Nanobody recognition of a plant response regulatory domain

A helical glutamate lies at the centre of this site, with leucine, cysteine and phenylalanine side chains nearby. The target is a response regulatory domain-containing protein from Pentapetalae, possibly a single domain of it. All structures and binding outcomes here are computed predictions, and none comes from an assay.

Target: MASAADQQQKFHVLAVDDSLIDRKLIERLVKAACSGDGVTVTVVDSGTKALRVVEEAEVNLIITDYSMPGMTGYDLLREIKGCSAFKHIPVVVVSSEDVPSRIRSCLSEGAEEFCLKPVRLADVKPHLLNAACKGRPATGLTPAVCGTV

Starting nanobody: DVQLVESGGGLVHPGGSLRLSCAASGRTDDIVLMGWFRQAPGKDREFVAAIFRILGDTYYADSVQGRFTISRDNDKNSVYLQMNSLKPEDTAVYYCAARDRPSSSLEAEDFNYWGRGTQVTVSS

This is the structural model for those sequences.
Amino acid sequence: MASAADQQQKFHVLAVDDSLIDRKLIERLVKAACSGDGVTVTVVDSGTKALRVVEEAEVNLIITDYSMPGMTGYDLLREIKGCSAFKHIPVVVVSSEDVPSRIRSCLSEGAEEFCLKPVRLADVKPHLLNAACKGRPATGLTPAVCGTV
Amino acid sequence: DVQLVESGGGLVHPGGSLRLSCAASGRTDDIVLMGWFRQAPGKDREFVAAIFRILGDTYYADSVQGRFTISRDNDKNSVYLQMNSLKPEDTAVYYCAARDRPSSSLEAEDFNYWGRGTQVTVSS
Repeated sequence: MASAADQQQKFHVLAVDDSLIDRKLIERLVKAACSGDGVTVTVVDSGTKALRVVEEAEVNLIITDYSMPGMTGYDLLREIKGCSAFKHIPVVVVSSEDVPSRIRSCLSEGAEEFCLKPVRLADVKPHLLNAACKGRPATGLTPAVCGTV
Repeated sequence: DVQLVESGGGLVHPGGSLRLSCAASGRTDDIVLMGWFRQAPGKDREFVAAIFRILGDTYYADSVQGRFTISRDNDKNSVYLQMNSLKPEDTAVYYCAARDRPSSSLEAEDFNYWGRGTQVTVSS
């Protein structure tokens, strides 16, 4: 049985960071930015686990740390953007370091944004509102209106 | 769209080996999962093996675990099924299948592209 109400899915955010503290912060910020009932947050501690989630569940936004052991946030970004099935997913890269070459590389590979840690609500909220409006015509609202205070 | 073409089927003695190939063409960059199903006469189509595109995680039906190996070549958009220690029970038409949506399900209903099948016959 399928109906319009049954097809309505929560917006799914995938947060990727090998730091427990940062994972918890991002999860808290995402839930604070969305009234809680409209968003699901999956947190993982590696790029490999993130790819597994992406292959096994629909993901609407990825927020990934840059510096992670093994598969970096840049490597994850390239995997996502190099696959036609997933390249539509916005990827926000976060980092403790302001390295211009890394910022340029991430943006040229299709990152939605590159943010410096500590991550703030203002860094997260616009991506949630814009992505929540993607593919669903807002009732008179545009992404800029949805994401602006 | 995606087209799947199987090859490598044939007749083999019990205990023998056979390697199936499936070549994908068209919008292959959309594929998340490729795999094999089989259908013996008078039976329902059953899952055999699958491989995810990015991580290469593999899954096998219990009946073939340890005897069959699925692998992929992304440059050729191809998936292979190495079938060792073949038994008469493995006799079936083998179908290549693919899916362009993320899901943890391995049910046939969740695969949206299918090949025409290749016959594998295991007999003396």

Numbering runs sequentially along each chain, without an antibody scheme. The glutamate is target E55, and all three CDR loops of the starting nanobody reach it. Every change is made in the binder.

(1) The first candidate carries P102→W in CDR3, where the proline rests against target E55, E56, A57 and E58. Its predicted affinity is lower than that of the starting design, which is kept. The model finds no reliable pose, suggesting that a bulky indole cannot replace the compact, rigid proline here.

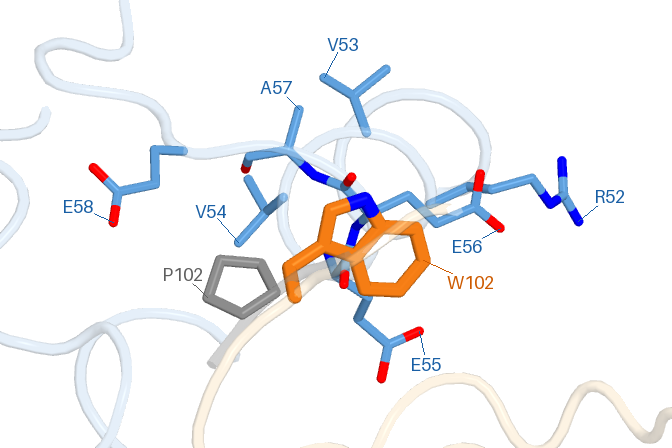
P102→W, laid onto the earlier pose near target E55 to E58, with the old side chain gray, the new one orange and target residues blue. These views use one predicted model apiece and draw its polar contacts as dashes; the text counts only contacts that most of the models share.

(2) D29→W in CDR1 is paired with R53→H in CDR2. The aspartate only grazes target C83, S84 and A85, while the arginine packs against target C83 and forms a backbone hydrogen bond to target E55. Benchmarked against the starting design, the candidate ranks lower for predicted binding and is dropped. Its placement is uncertain, and either change could be responsible.

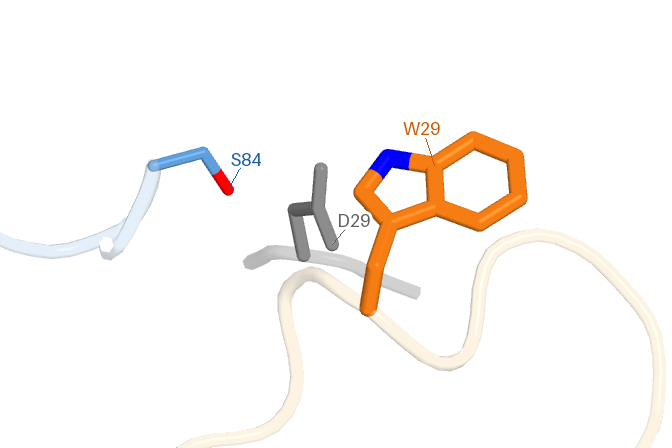
D29→W beside target S84.

(3) D30→Y replaces a CDR1 residue hydrogen-bonded to target S84, and F52→R replaces a CDR2 ring lying against target E55 and E56. This candidate is expected to bind more tightly and becomes the best design so far. The tyrosine packs on S84. The arginine lies along E55 and hydrogen-bonds to its backbone, while binder V32 loses touch with that glutamate. A positive side chain plausibly suits this acidic patch, although the two changes share the credit.

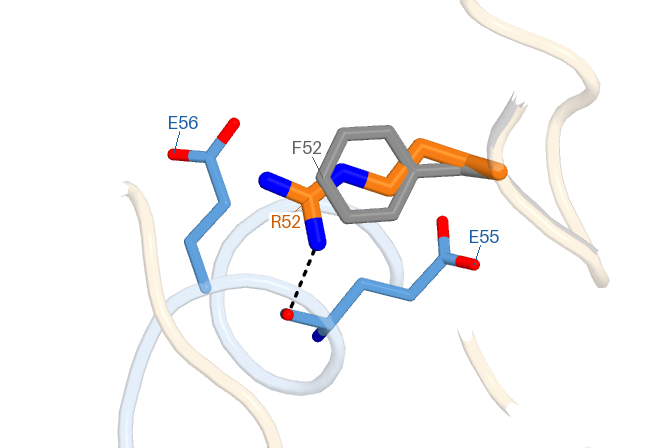
F52→R beside target E55 and E56.

(4) L33→A alters a CDR1 residue without steady target contact. It comes with I54→L in CDR2, where the isoleucine touches target L51, E55 and F86. Predicted affinity is higher than for the best design so far, and both changes are carried forward. The leucine keeps these partners and its backbone hydrogen bond to E55, and adds target C83. Binder L55 loses a backbone bond to E55, and binder P102 loses contact with F86. Leucine's shape may fit this largely nonpolar patch better, but an indirect effect of the alanine cannot be excluded.

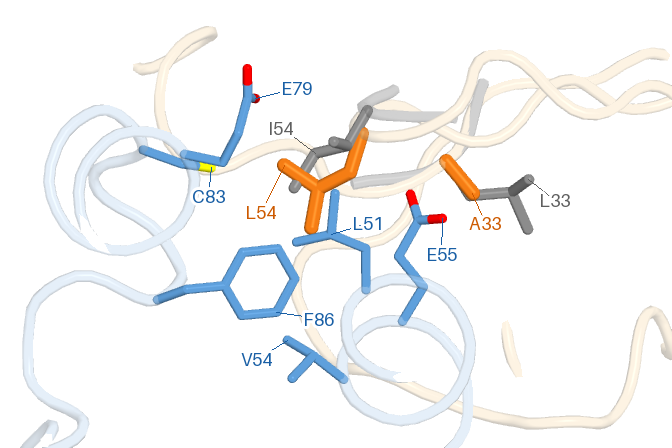
I54→L and L33→A, with target L51, E55, C83 and F86.

(5) D29→G removes a side chain at a position that now packs against target S84 and hydrogen-bonds to it. The candidate ranks about level with the best design so far for predicted binding and is not adopted. Glycine makes a backbone-to-backbone hydrogen bond with target A85, which may offset the loss.

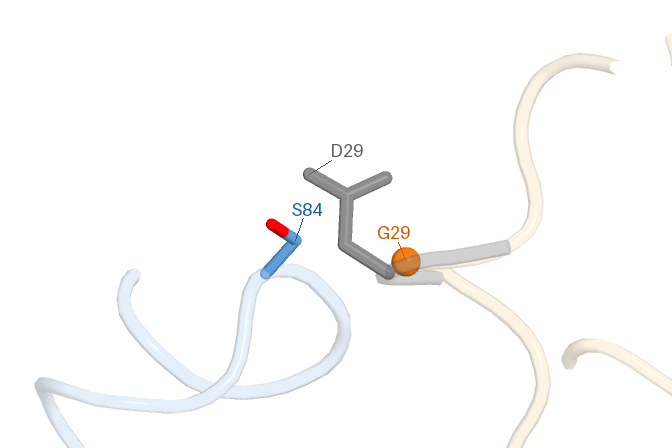
D29→G beside target S84.

(6) L54→A shortens the leucine that touches target L51, E55, C83 and F86. S104→N alters a CDR3 serine that packs on target E56 and pairs with its backbone. The candidate is expected to bind far less tightly and is discarded. Alanine retains the backbone bond to E55 but packs only on L51. Asparagine touches E56 without the backbone pairing, and binder D29 gains a backbone bond with target S84. Lost nonpolar packing is a likely cost, though the change at 104 may contribute.

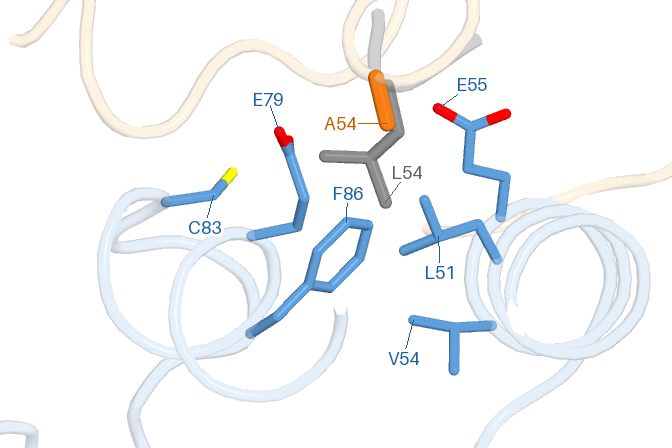
L54→A among target L51, E55, C83 and F86.

(7) R52→Y replaces the binder arginine bonded to the backbone of target E55, and L54→S replaces the leucine beside target C83 and F86. Predicted affinity falls far below that of the best design so far, which stands. No dependable pose emerges. The pair removes both a positive charge near the target's glutamates and a hydrophobic side chain, and either loss could matter.

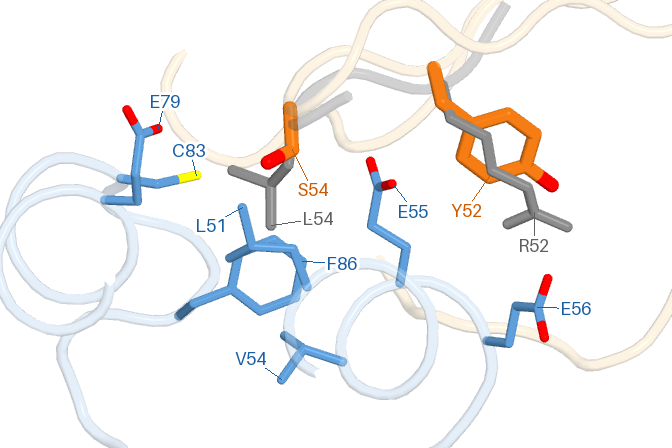
L54→S and R52→Y, laid onto the earlier pose near target E55, E56, C83 and F86.

(8) L54→H is made alone, at the leucine lying among target L51, E55, C83 and F86. Against the best design so far, it ranks far lower for predicted binding and is set aside. The model cannot settle on a pose. Histidine is not much larger than leucine, so its polarity and flat shape are the likelier problems.

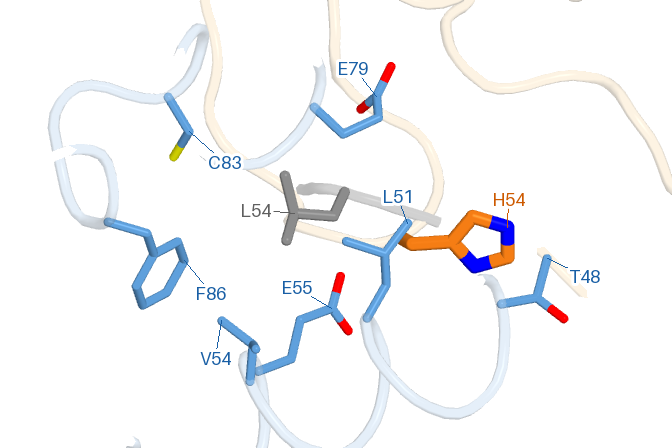
L54→H among target L51, E55, C83 and F86.

(9) L106→F alters a CDR3 residue that has no steady contact with the target. The candidate is expected to bind more tightly and becomes the best design so far. Phenylalanine makes no steady contact either, so the contacts do not explain the gain. An effect on loop conformation is possible.

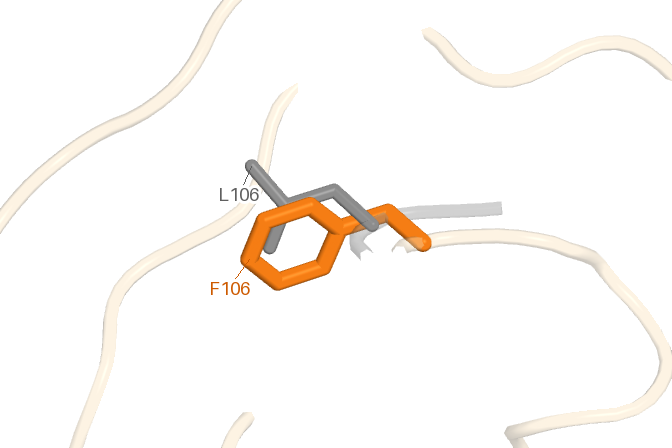
L106→F, with no target residue close enough to be drawn.

(10) R53→K and L54→R alter neighbours that both make backbone hydrogen bonds to target E55 and touch target C83. The leucine also packs on E55 and target F86. Predicted affinity is far lower than for the best design so far, and neither change is kept. The pose is unresolved. A charge probably suits the nonpolar patch poorly, though the lysine's part is unknown.

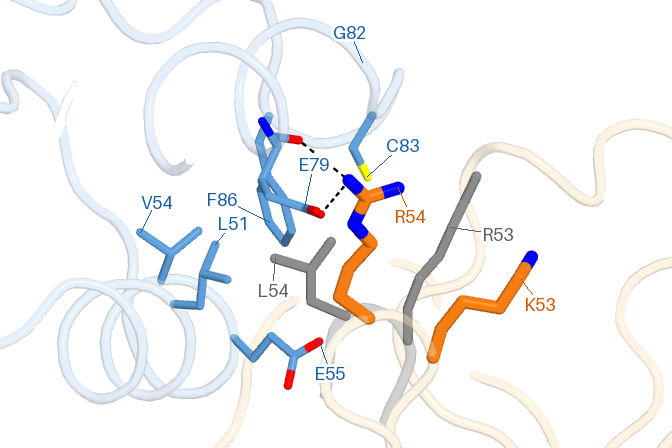
L54→R and R53→K, with target E55, C83 and F86.

(11) In CDR1, Y30→G removes the ring lying on target S84, and V32→F enlarges a residue touching target F86. The candidate ranks far below the best design so far for predicted binding and is dropped. Phenylalanine still meets F86, but glycine merely brushes target A85. Binder D29 stops packing on S84, while binder S104 gains packing on target E56. A looser hold on the S84 loop may be the cause, as may crowding by the new ring.

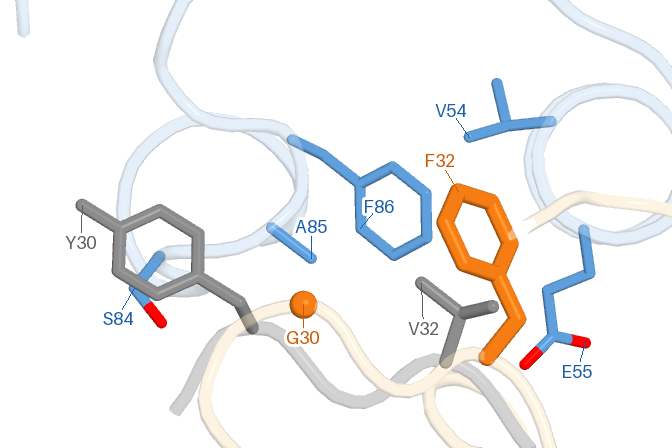
V32→F and Y30→G near target S84, A85 and F86.

(12) L54→F enlarges the residue against target E55, C83 and F86. L55→I reshapes its CDR2 neighbour, which packs on target T48, L51 and R52. The candidate is expected to bind less tightly and is not retained. Phenylalanine additionally reaches target L51 and E79, and binder P102 touches F86. Isoleucine keeps its packing partners but loses the backbone hydrogen bond that the best design so far makes from this position to E55. Wider contact need not mean a better fit, and the missing bond may matter.

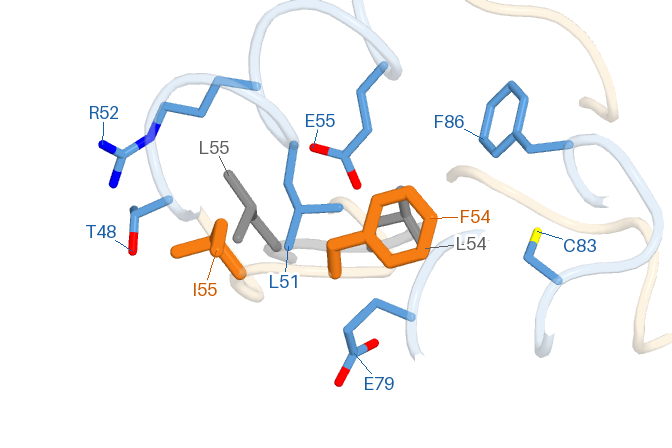
L54→F and L55→I, with target T48, L51, R52, E55, C83 and F86.

(13) L55→R alone replaces the leucine that covers target T48, L51 and R52 and bonds through its backbone to target E55. Predicted affinity is far lower, so the best design so far remains. Arginine keeps only the L51 contact. Binder D57 loses its salt bridge with target R52 and sits close to the like-charged E55. Binder D29 loses its hydrogen bond to target S84 and binder Y30 its packing there, although binder S104 gains packing on target E56. A positive charge beside the target's arginine probably unsettles the wider interface.

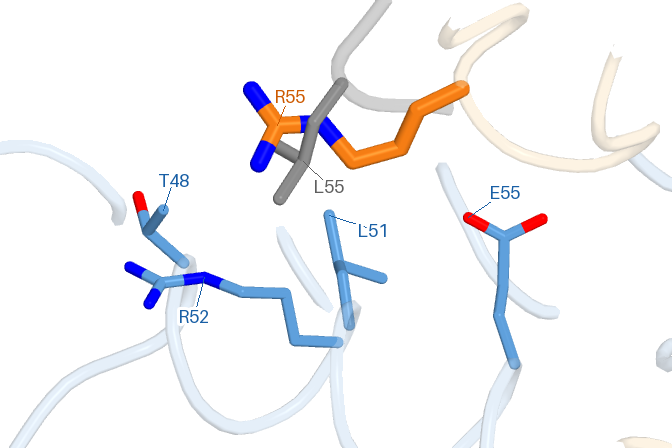
L55→R near target T48, L51, R52 and E55.

(14) R52→S shortens the binder arginine resting on target E55. D57→R reverses the charge of the CDR2 aspartate that forms a salt bridge with target R52. Benchmarked against the best design so far, the candidate ranks lower for predicted binding and is discarded. Serine hydrogen-bonds to E55, and the new arginine packs against the target's arginine. Trading attraction for repulsion is a likely cost, though it is not tested separately.

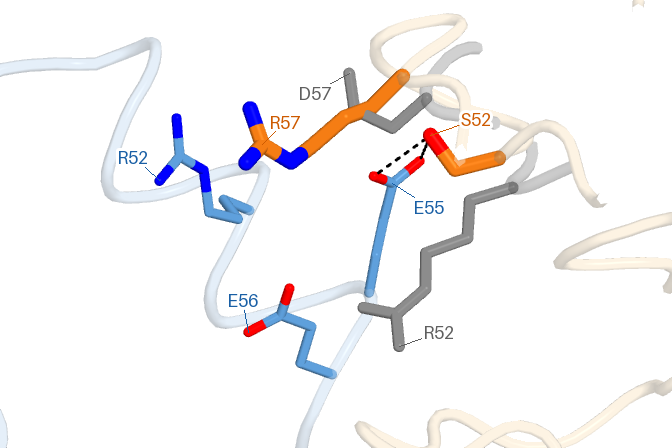
R52→S and D57→R near target R52, E55 and E56.

(15) L54→G removes the side chain that meets target E55, C83 and F86, and S104→F alters the serine paired with the backbone of target E56. The candidate is expected to bind far less tightly and is not kept. No credible pose is found. An emptied hydrophobic contact, added bulk in CDR3, or both could account for this.

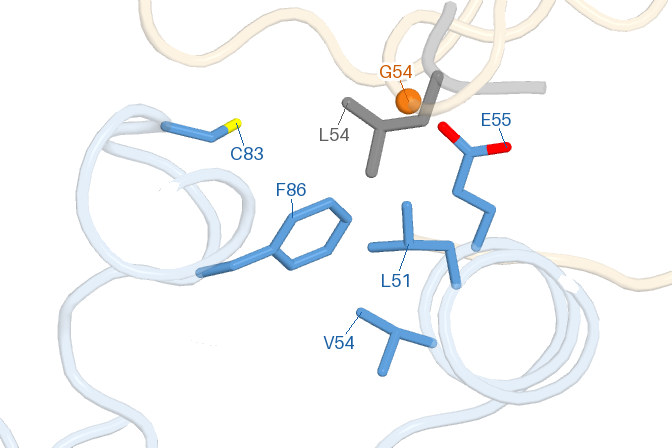
L54→G among target L51, E55, C83 and F86.

(16) Y30→D and L54→I restore two starting residues, replacing the tyrosine on target S84 and the leucine on target E55, C83 and F86. Predicted affinity is lower than for the best design so far, which is retained. Aspartate hydrogen-bonds to S84, but binder D29 loses its contacts there. Isoleucine touches target L51 instead of C83, and binder R53 also leaves C83. The result supports tyrosine and leucine as a pair, perhaps because they hold the C83–S84 stretch more closely.

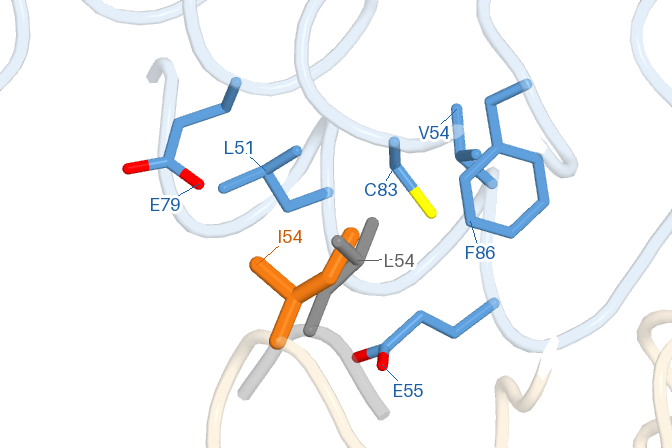
L54→I among target L51, E55, C83 and F86.

The best design overall is candidate 9, which carries D30→Y, L33→A, F52→R, I54→L and L106→F. Its modelled interface is confident, and its predicted binding is far better than that of the start.

Final nanobody: DVQLVESGGGLVHPGGSLRLSCAASGRTDYIVAMGWFRQAPGKDREFVAAIRRLLGDTYYADSVQGRFTISRDNDKNSVYLQMNSLKPEDTAVYYCAARDRPSSSFEAEDFNYWGRGTQVTVSS

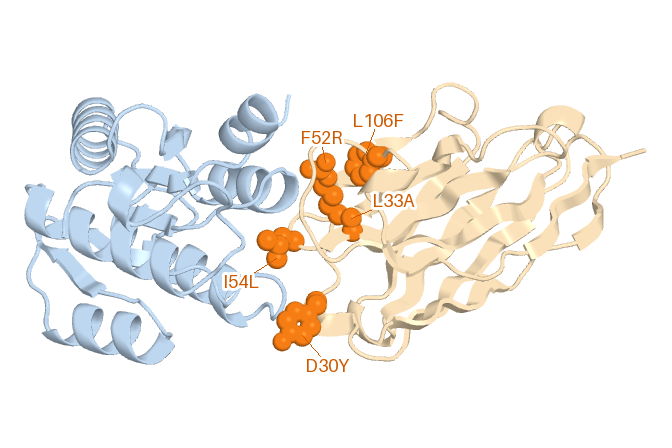
The final complex, with the target pale blue, the binder pale orange and side chains that differ from the start shown as orange spheres.

The predictions favor a binder that surrounds target E55 with backbone hydrogen bonds, here from positions 53, 54, 55 and 103, and pairs the backbone of 104 with target E56. They favor leucine at binder position 54, against target C83 and F86, and at 55, against target T48, L51 and R52. Every candidate that replaces either leucine is predicted to bind less well, although only L54→H and L55→R are tested alone.

Around this core, the preferred design sets arginine at binder position 52 beside target E55, aspartate at 57 opposite target R52, and compact proline at 102. Tyrosine at 30 and valine at 32 meet target S84 and F86. Position 29 tolerates glycine, and phenylalanine at 106 helps without steady contact. The predictions argue against small, polar or charged side chains at 54, positive charge facing target R52, and tryptophan at 102.